Shaping a nanobody against a GreA/GreB domain

The surface this nanobody covers is built from helices, with leucine, valine, methionine and tyrosine side chains lying among many charged ones. It belongs to a transcription elongation factor GreA/GreB N-terminal domain-containing protein from the Patescibacteria group. Every structure and binding outcome here is predicted by computation rather than measured.

Target sequence: MENEKLKNLEKELDLYRKKLTQMQKDWSASRGGSRYGDEYLEMQIKVYQDMIISVKKEIFELRRKK

Starting nanobody: EVQLVESGGGLVQPGGSLRLSCAASGFTISDNKMSWVRQAPGKGLEWIGRIADSGYTLYNPSLESLVTISRDNSKNTLYLQMNSLRAEDTATYYCARLRDGSVDGLGNYAGWVWGQGTTVTVSS

Folding the sequences together gives this model.
């Protein structure tokens, strides 16, 4: 149960890191525009950063208890 | 049409509790990762937590002891229970559907579906 949770969290972290990397690349390429995507992208980046922190902490805690 | 509608916000005293609801239409919430996010006035977004399609929850560590995310799949509704509310919890609260799948490139910044938000004010 905890082992399956750890595997799922590791997959989730990988997904979030990939999405964050792509969003940061897109943000750098489009910075300065007033297009509807720029503000939405900044909001998404912040949320993914928070999620990554949380997933990493949970993975660390689960690994420590093993 | 995919929609998320938050409700249950309002004025609450410090130390109080509040349960927010998020009614979903156009998709099944139990097939998706669902999240709560908040934005205090003049501040950026803060992620509160998510419930995975499996039902497992994960929370922002700074809020973990104060919040509980749940869902009622028969009502297609997501909930956020908040306890021990403080003035700094004053914010607009949004529910969101997270997009699962491969990272795609340009033009799909709107991978999330967001609600309109419901405002919580914590004040004595």
């Amino acid at each position: 149960m905890e082992n399956e949770k750890l595997k799922n969290l590791e997959k989730e972290l990988d997904l979030y890191r990939k999405k964050l990397t792509q969003m940061q690349k897109d943000w750098s390429a489009s910075r300065g525009g007033s297009r509807y995507g720029d503000e939405y992208l900044e909001m998404q980046i912040k949320v993914y950063q928070d999620m990554i922190i949380s997933v990493k902490k949970e993975i660390f805690e689960l690994r420590r208890k093993k | 049409e995919v929609q998320l509608v938050e409700s249950g916000g309002g004025l609450v005293q410090p130390g109080g509790s509040l349960r927010l609801s998020c009614a979903a239409s156009g998709f099944t919430i139990s097939d998706n990762k669902m999240s709560w996010v908040r934005q205090a006035p003049g501040k950026g977004l803060e992620w509160i937590g998510r419930i995975a399609d499996s039902g497992y929850t994960l929370y922002n560590p700074s809020l973990e002891s104060l919040v509980t995310i749940s869902r009622d799949n028969s009502k297609n509704t997501l909930y956020l229970q908040m306890n021990s509310l403080r003035a700094e919890d004053t914010a607009t609260y949004y529910c969101a559907r997270l997009r699962d799948g491969s990272v795609d490139g340009l033009g799909n910044y709107a991978g999330w579906v967001w609600g309109q938000g419901t405002t919580v004010t914590v004040s004595s």

Residues are numbered sequentially along each chain, not by an antibody scheme. Replacements are always in the binder, either in its framework or in its variable loops (CDR1 to CDR3), and target residues are marked as such. Each variant is compared with its parent, the best design so far.

1. Problem: Where does a variant with K33F, S54D and G101K stand against the starting nanobody? Solution: Far ahead in predicted binding, and it becomes the parent. In CDR1, F33 rests against target E12, as the lysine did. Binder position 54 has no stable contact either way, and position 101 loses a faint touch on target L15 and K19. Elsewhere, Y56 gains contact with target L9, while W112 loses its hydrogen bond to target Y48. This comparison cannot divide the credit among the replacements.

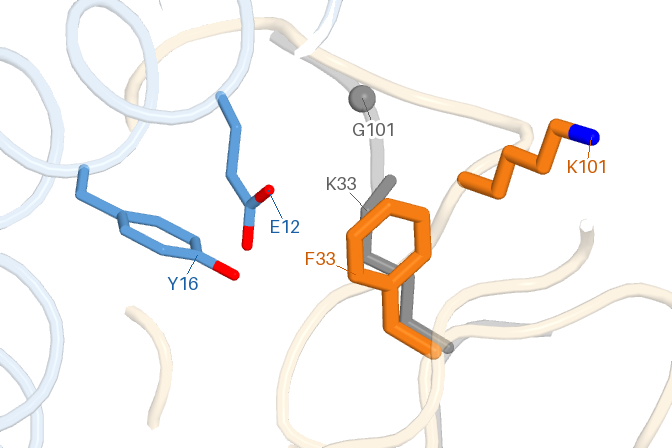
K33F and G101K with target E12 and Y16, showing old side chains in gray, new ones in orange and target residues in blue. Dashes in these pictures mark polar contacts in a single prediction; only those that persist from model to model count as bonds in the text.

2. Problem: Is the effect of L58A on affinity positive, negative or null? Solution: Strongly negative in the prediction, so L58 stays. This CDR2 leucine lies against target S54, V55 and E58, and with alanine the complex cannot be modelled reliably. A lone methyl group is probably too short to cover that stretch of helix.

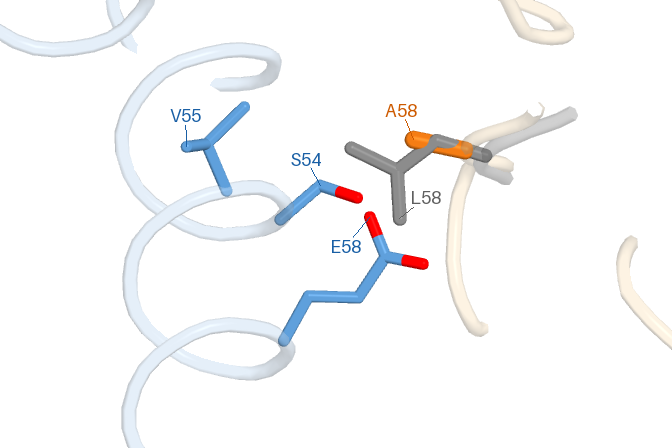
L58A with target S54, V55 and E58.

3. Problem: Would F33W, Y56F and N108F together leave binding unaffected? Solution: No, predicted binding drops sharply, and the parent is kept. In the parent, F33 meets target E12, N108 has no regular partner, and Y56 touches target K5 and L9 while hydrogen bonding to target E58. The variant has no dependable placement. Phenylalanine lacks the hydroxyl of Y56, but the added bulk at 33 or 108 could equally be responsible.

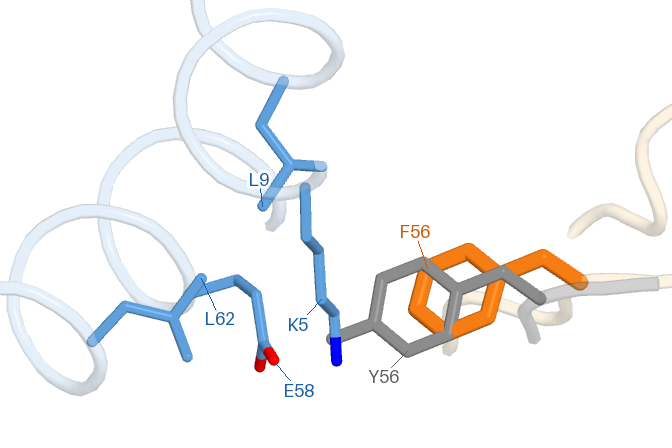
Y56F with target K5, L9, E58 and L62.

4. Problem: Does Y59A make a stronger or a weaker binder? Solution: Neither; predicted binding is comparable, and Y59 remains. Tyrosine and alanine both hydrogen bond to target S54 through the backbone, which likely explains why the ring is dispensable at this CDR2 position.

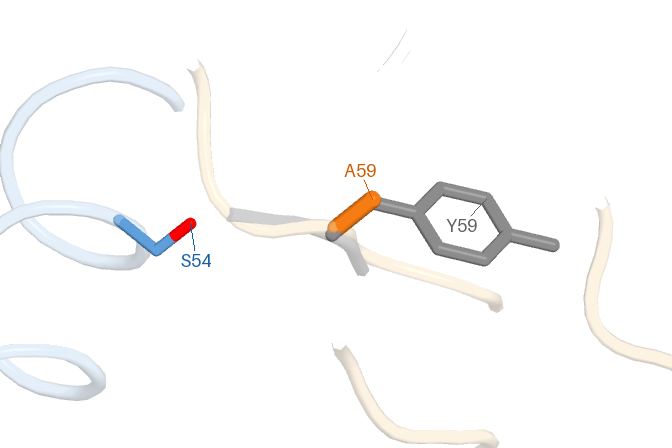
Y59A with target S54.

5. Problem: What is the expected outcome of D104S? Solution: Binding is expected to stay about the same, and the parent stands. The CDR3 aspartate only grazes target L15, and serine holds no lasting contact, so there seems to be little at stake.

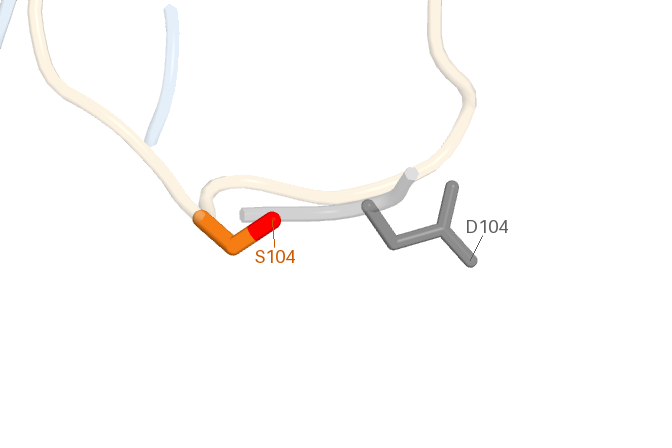
D104S, with the old binder laid onto the new pose and no target residue near enough to draw.

6. Problem: Is Y56T affinity-enhancing, affinity-reducing or neutral? Solution: Affinity-reducing, as modelled, so it is set aside. The CDR2 tyrosine reaches target K5 and L9 and hydrogen bonds to target E58. Threonine keeps none of this, and the backbone hydrogen bond between W47 and target D50 also disappears. Threonine has a hydroxyl too, but presumably on too short a side chain to span the gap.

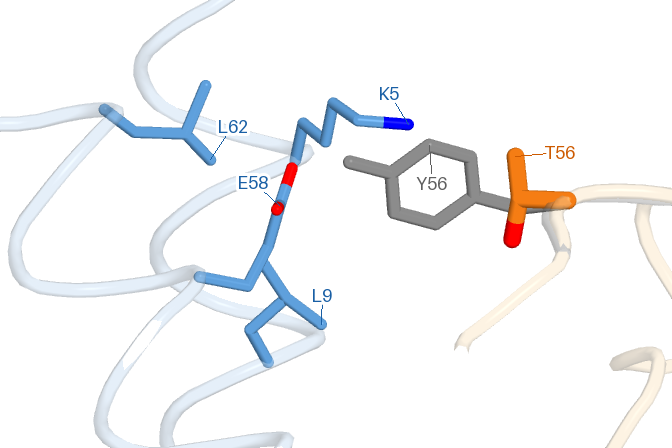
Y56T with target K5, L9, E58 and L62.

7. Problem: Where do F33R, L58G and W112M leave the design relative to its parent? Solution: Far behind in predicted binding, and none is kept. The parent uses F33 against target E12, L58 against target S54, V55 and E58, and W112 against target Q44, V47 and Y48. No trustworthy complex emerges for the variant. Given the L58A result, glycine might be enough to explain this, though the other replacements may contribute.

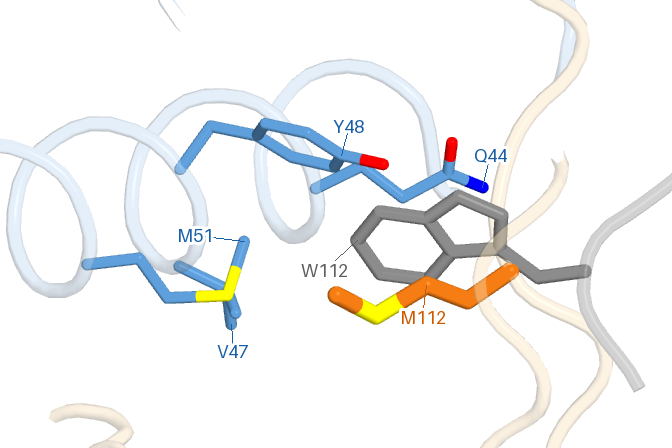
W112M with target Q44, V47, Y48 and M51.

8. Problem: Does F33K have a positive, negative or null effect on affinity? Solution: Negative, by prediction, so F33 stays. Both side chains lean on target E12, and lysine forms no salt bridge despite its opposite charge. Y109 also loses a backbone hydrogen bond to target Q44. This reversal suggests that removing K33 supplied part of the first variant's gain, although the local contacts do not say why.

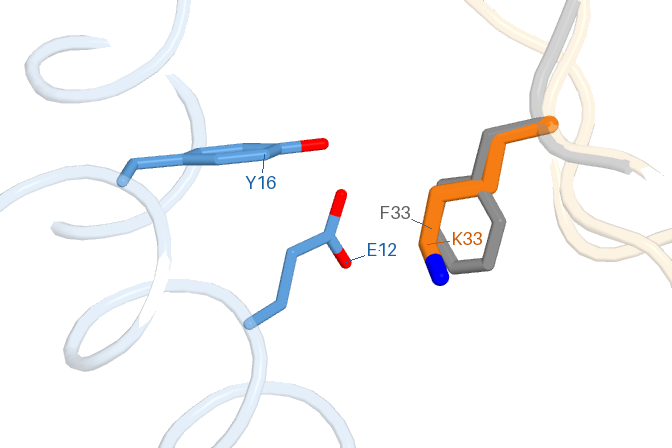
F33K with target E12 and Y16.

9. Problem: Is it true that L58H leaves binding unaffected? Solution: No, computed binding falls steeply, and leucine is retained. Where leucine fits against target S54, V55 and E58, histidine yields no credible binding arrangement. Together with L58A, this suggests that bulk alone is insufficient, and that the site favors leucine's shape and nonpolar surface over a flat, polar ring.

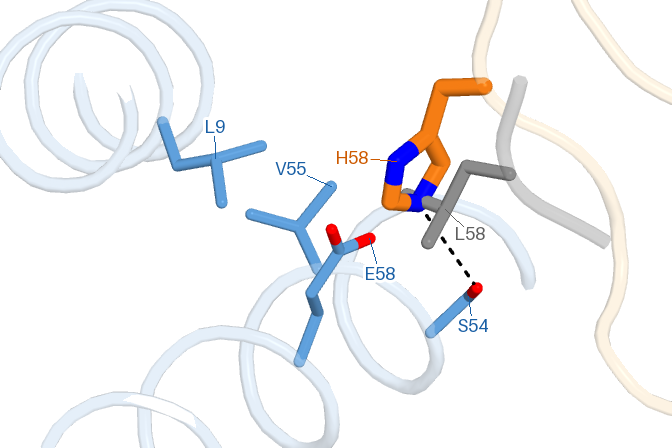
L58H with target L9, S54, V55 and E58.

10. Problem: Would you call the R99F variant a stronger or a weaker binder? Solution: Stronger in the prediction, and it becomes the parent. The CDR3 arginine has no settled contact, whereas phenylalanine nestles against target L15, Y16 and K19. A neutral ring plausibly suits their nonpolar parts and avoids placing a positive charge near the target lysine. Meanwhile, L45 gains a backbone hydrogen bond to target K46, Y109 loses one to target Q44, and W112 trades target Y48 for target Y40.

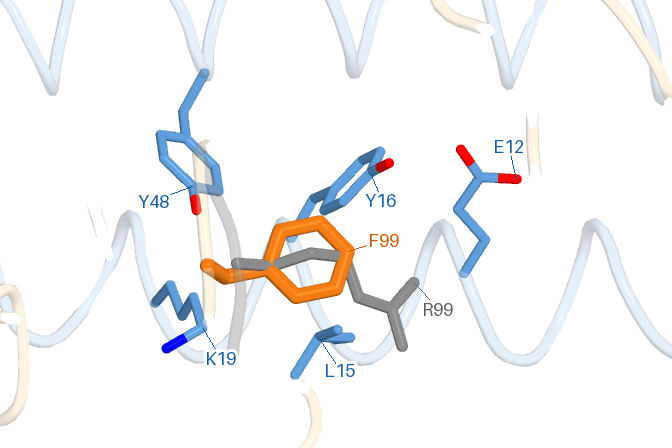
R99F with target E12, L15, Y16, K19 and Y48.

11. Problem: What should we expect from R50F, Y109I and W112H? Solution: Greatly diminished binding is predicted, so the parent stands. Position 50 exchanges its salt bridge with target E12 for contact with target L9, M51 and V55. Position 109 leaves target Q22, M23, D26 and L41 for target K19. H112 hydrogen bonds to target Y40 and Q44 but lacks tryptophan's contact with target V47. New contacts form at target N8, while L45, W47 and Y59 lose their backbone hydrogen bonds. The whole binder seems to shift, and no single replacement can be blamed.

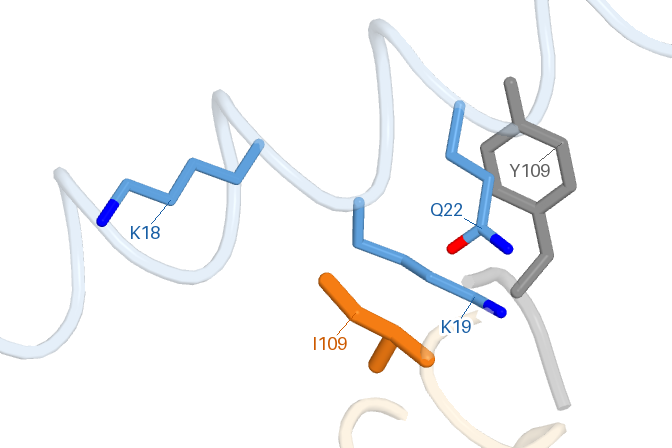
Y109I with target K18, K19 and Q22, the old binder laid onto the new pose.

12. Problem: Does V103N count as affinity-enhancing, affinity-reducing or neutral? Solution: Neutral, as computed, and V103 is kept. Neither residue engages the target consistently, which probably lets this CDR3 position accept polar and nonpolar side chains alike.

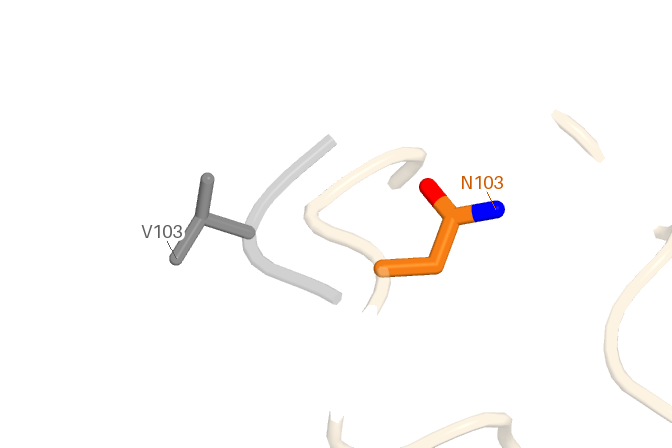
V103N, with the old binder overlaid on the new pose and no target residue within drawing range.

13. Problem: How does a variant with L98K, L106K and Y109F compare with the parent? Solution: It falls far behind in predicted binding and is dropped. L98 touches target M51 and makes a backbone hydrogen bond to target Y48, whereas lysine merely brushes target L15, Y16 and Y48. Position 106 loses target Q22. F109 keeps target L41 and gains target Y40, but gives up target Q22 and M23 and the hydrogen bond to target D26. Although W112 picks up target Y48 and M51, V37 loses target V47, and F99 loses target L15 and Y16. A charge at 98 and the missing hydroxyl at 109 are plausible causes, neither tested alone.

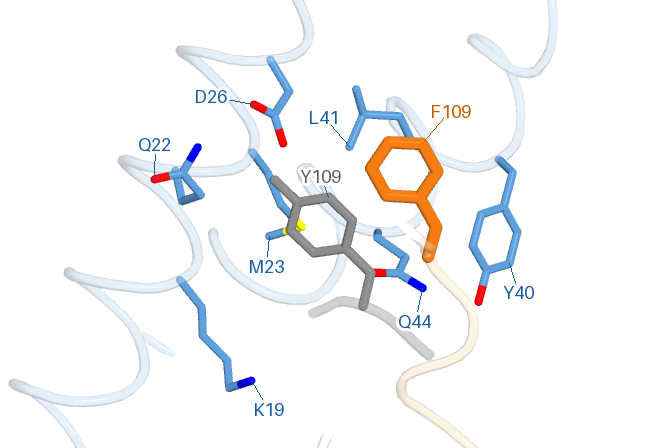
Y109F with target K19, Q22, M23, D26, Y40, L41 and Q44.

14. Problem: Is the joint effect of R50K, L98V and F99R positive, negative or null? Solution: Strongly negative for predicted affinity, so nothing is carried forward. The parent's R50 pairs with target E12, L98 meets target Y48 and M51, and F99 covers target L15, Y16 and K19. The variant cannot be placed with any certainty. F99R undoes an earlier gain, so the cost of the two conservative replacements, if any, is unknown.

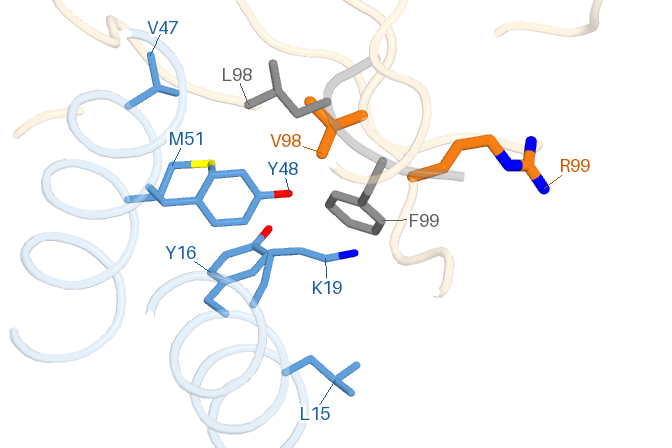
F99R and L98V with target L15, Y16, K19, V47, Y48 and M51.

15. Problem: Would L106S leave binding as it is? Solution: No, predicted binding rises, and this variant becomes the parent. The CDR3 leucine sits against target Q22, while serine only skims target K18. The contacts do not explain the gain, though a small polar residue may be more comfortable at the edge of the interface.

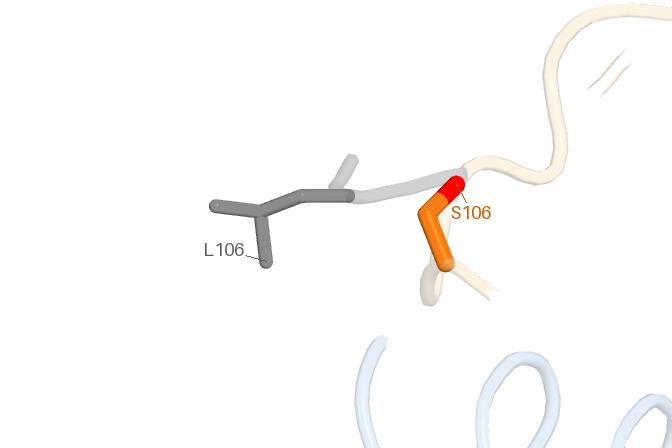
L106S, with the old binder superimposed on the new pose and no target residue close enough to show.

16. Problem: Is the binder stronger or weaker with F33N? Solution: Neither; modelled binding is comparable, and F33 remains. Asparagine swaps the contact with target E12 for a hydrogen bond to target Y16, and L98 gains contact with target V47. A ring therefore seems optional here, and the advantage of F33 may lie largely in the absence of lysine.

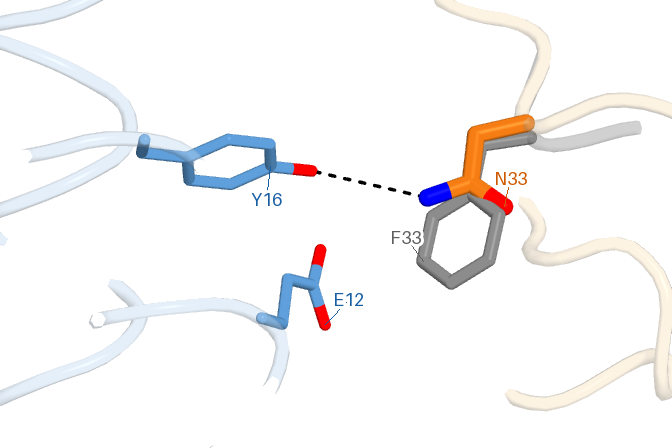
F33N with target E12 and Y16.

17. Problem: What is the expected outcome of F33K, G105Y and W112N? Solution: Binding is predicted to diminish, and the parent is kept. K33 still meets target E12, and Y105 rests on target K18, which glycine hardly reached. N112 hydrogen bonds to target K19 and Y48 instead of covering target Y40, Q44 and V47. Y56 and L98 add contacts, but P61 leaves target S54 and K57, and F99 trades target K19 for target E12. F33K was unfavorable alone, so the other replacements are hard to judge.

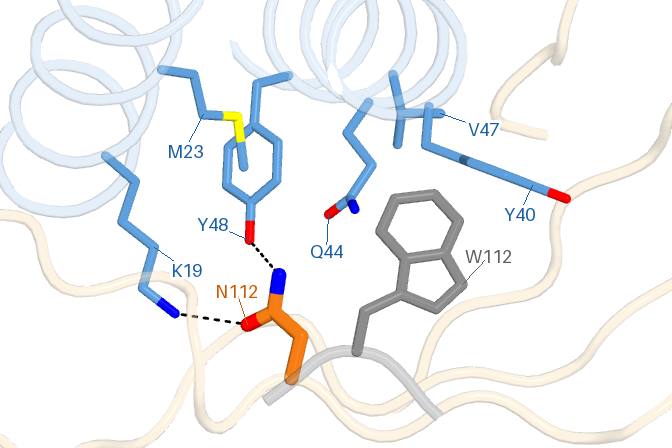
W112N with target K19, M23, Y40, Q44, V47 and Y48.

18. Problem: Should Y109W be classed as affinity-enhancing, affinity-reducing or neutral? Solution: Affinity-reducing in the prediction, so Y109 stays. The CDR3 tyrosine fits among target Q22, M23, D26 and L41 and hydrogen bonds to that aspartate. Tryptophan makes only glancing contact with target Q44, and N108 loses its backbone hydrogen bond to target K19. The larger ring, which has no hydroxyl, probably cannot take up the same position.

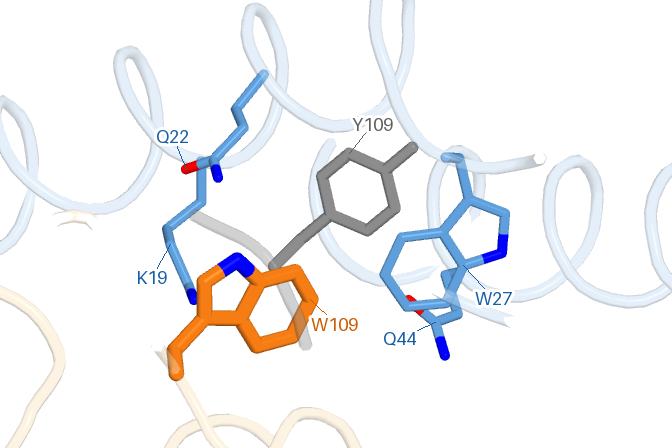
Y109W with target K19, Q22, W27 and Q44, the old binder laid onto the new pose.

The best design overall is variant 15, which carries K33F, S54D, R99F, G101K and L106S. It is predicted to bind far better than the start, and its interface is modelled with confidence.

Final nanobody: EVQLVESGGGLVQPGGSLRLSCAASGFTISDNFMSWVRQAPGKGLEWIGRIADDGYTLYNPSLESLVTISRDNSKNTLYLQMNSLRAEDTATYYCARLFDKSVDGSGNYAGWVWGQGTTVTVSS

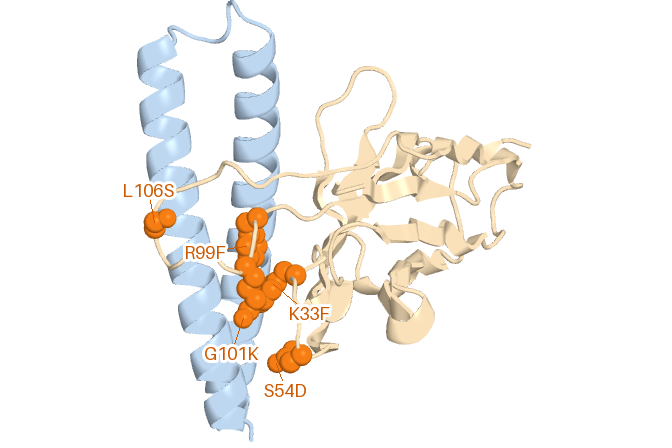
The whole final complex, with the target in pale blue, the binder in pale orange and side chains that differ from the start as orange spheres.

So what does this target want? The predictions favor broad nonpolar coverage of its helices with a few well-placed polar bonds. Framework residues V37, L45 and W47 gather around target V47, and P61 meets target S54 and K57, though none of these was varied. The clearest preferences are for leucine at 58 against target V55, phenylalanine at 99 against target L15, Y16 and K19, and tyrosines at 56 and 109, which combine packing with hydrogen bonds to target E58 and D26, respectively. The R50 salt bridge to target E12 and the hydrophobic L98 and W112 also look worth keeping, although they were changed only in combinations.

Elsewhere, the predictions accept phenylalanine or asparagine at 33, prefer serine to leucine at 106, and tolerate the replacements tried at 59, 103 and 104. They disfavor lysine at 33, arginine at 99, a small or polar residue at 58, threonine at 56 and tryptophan at 109.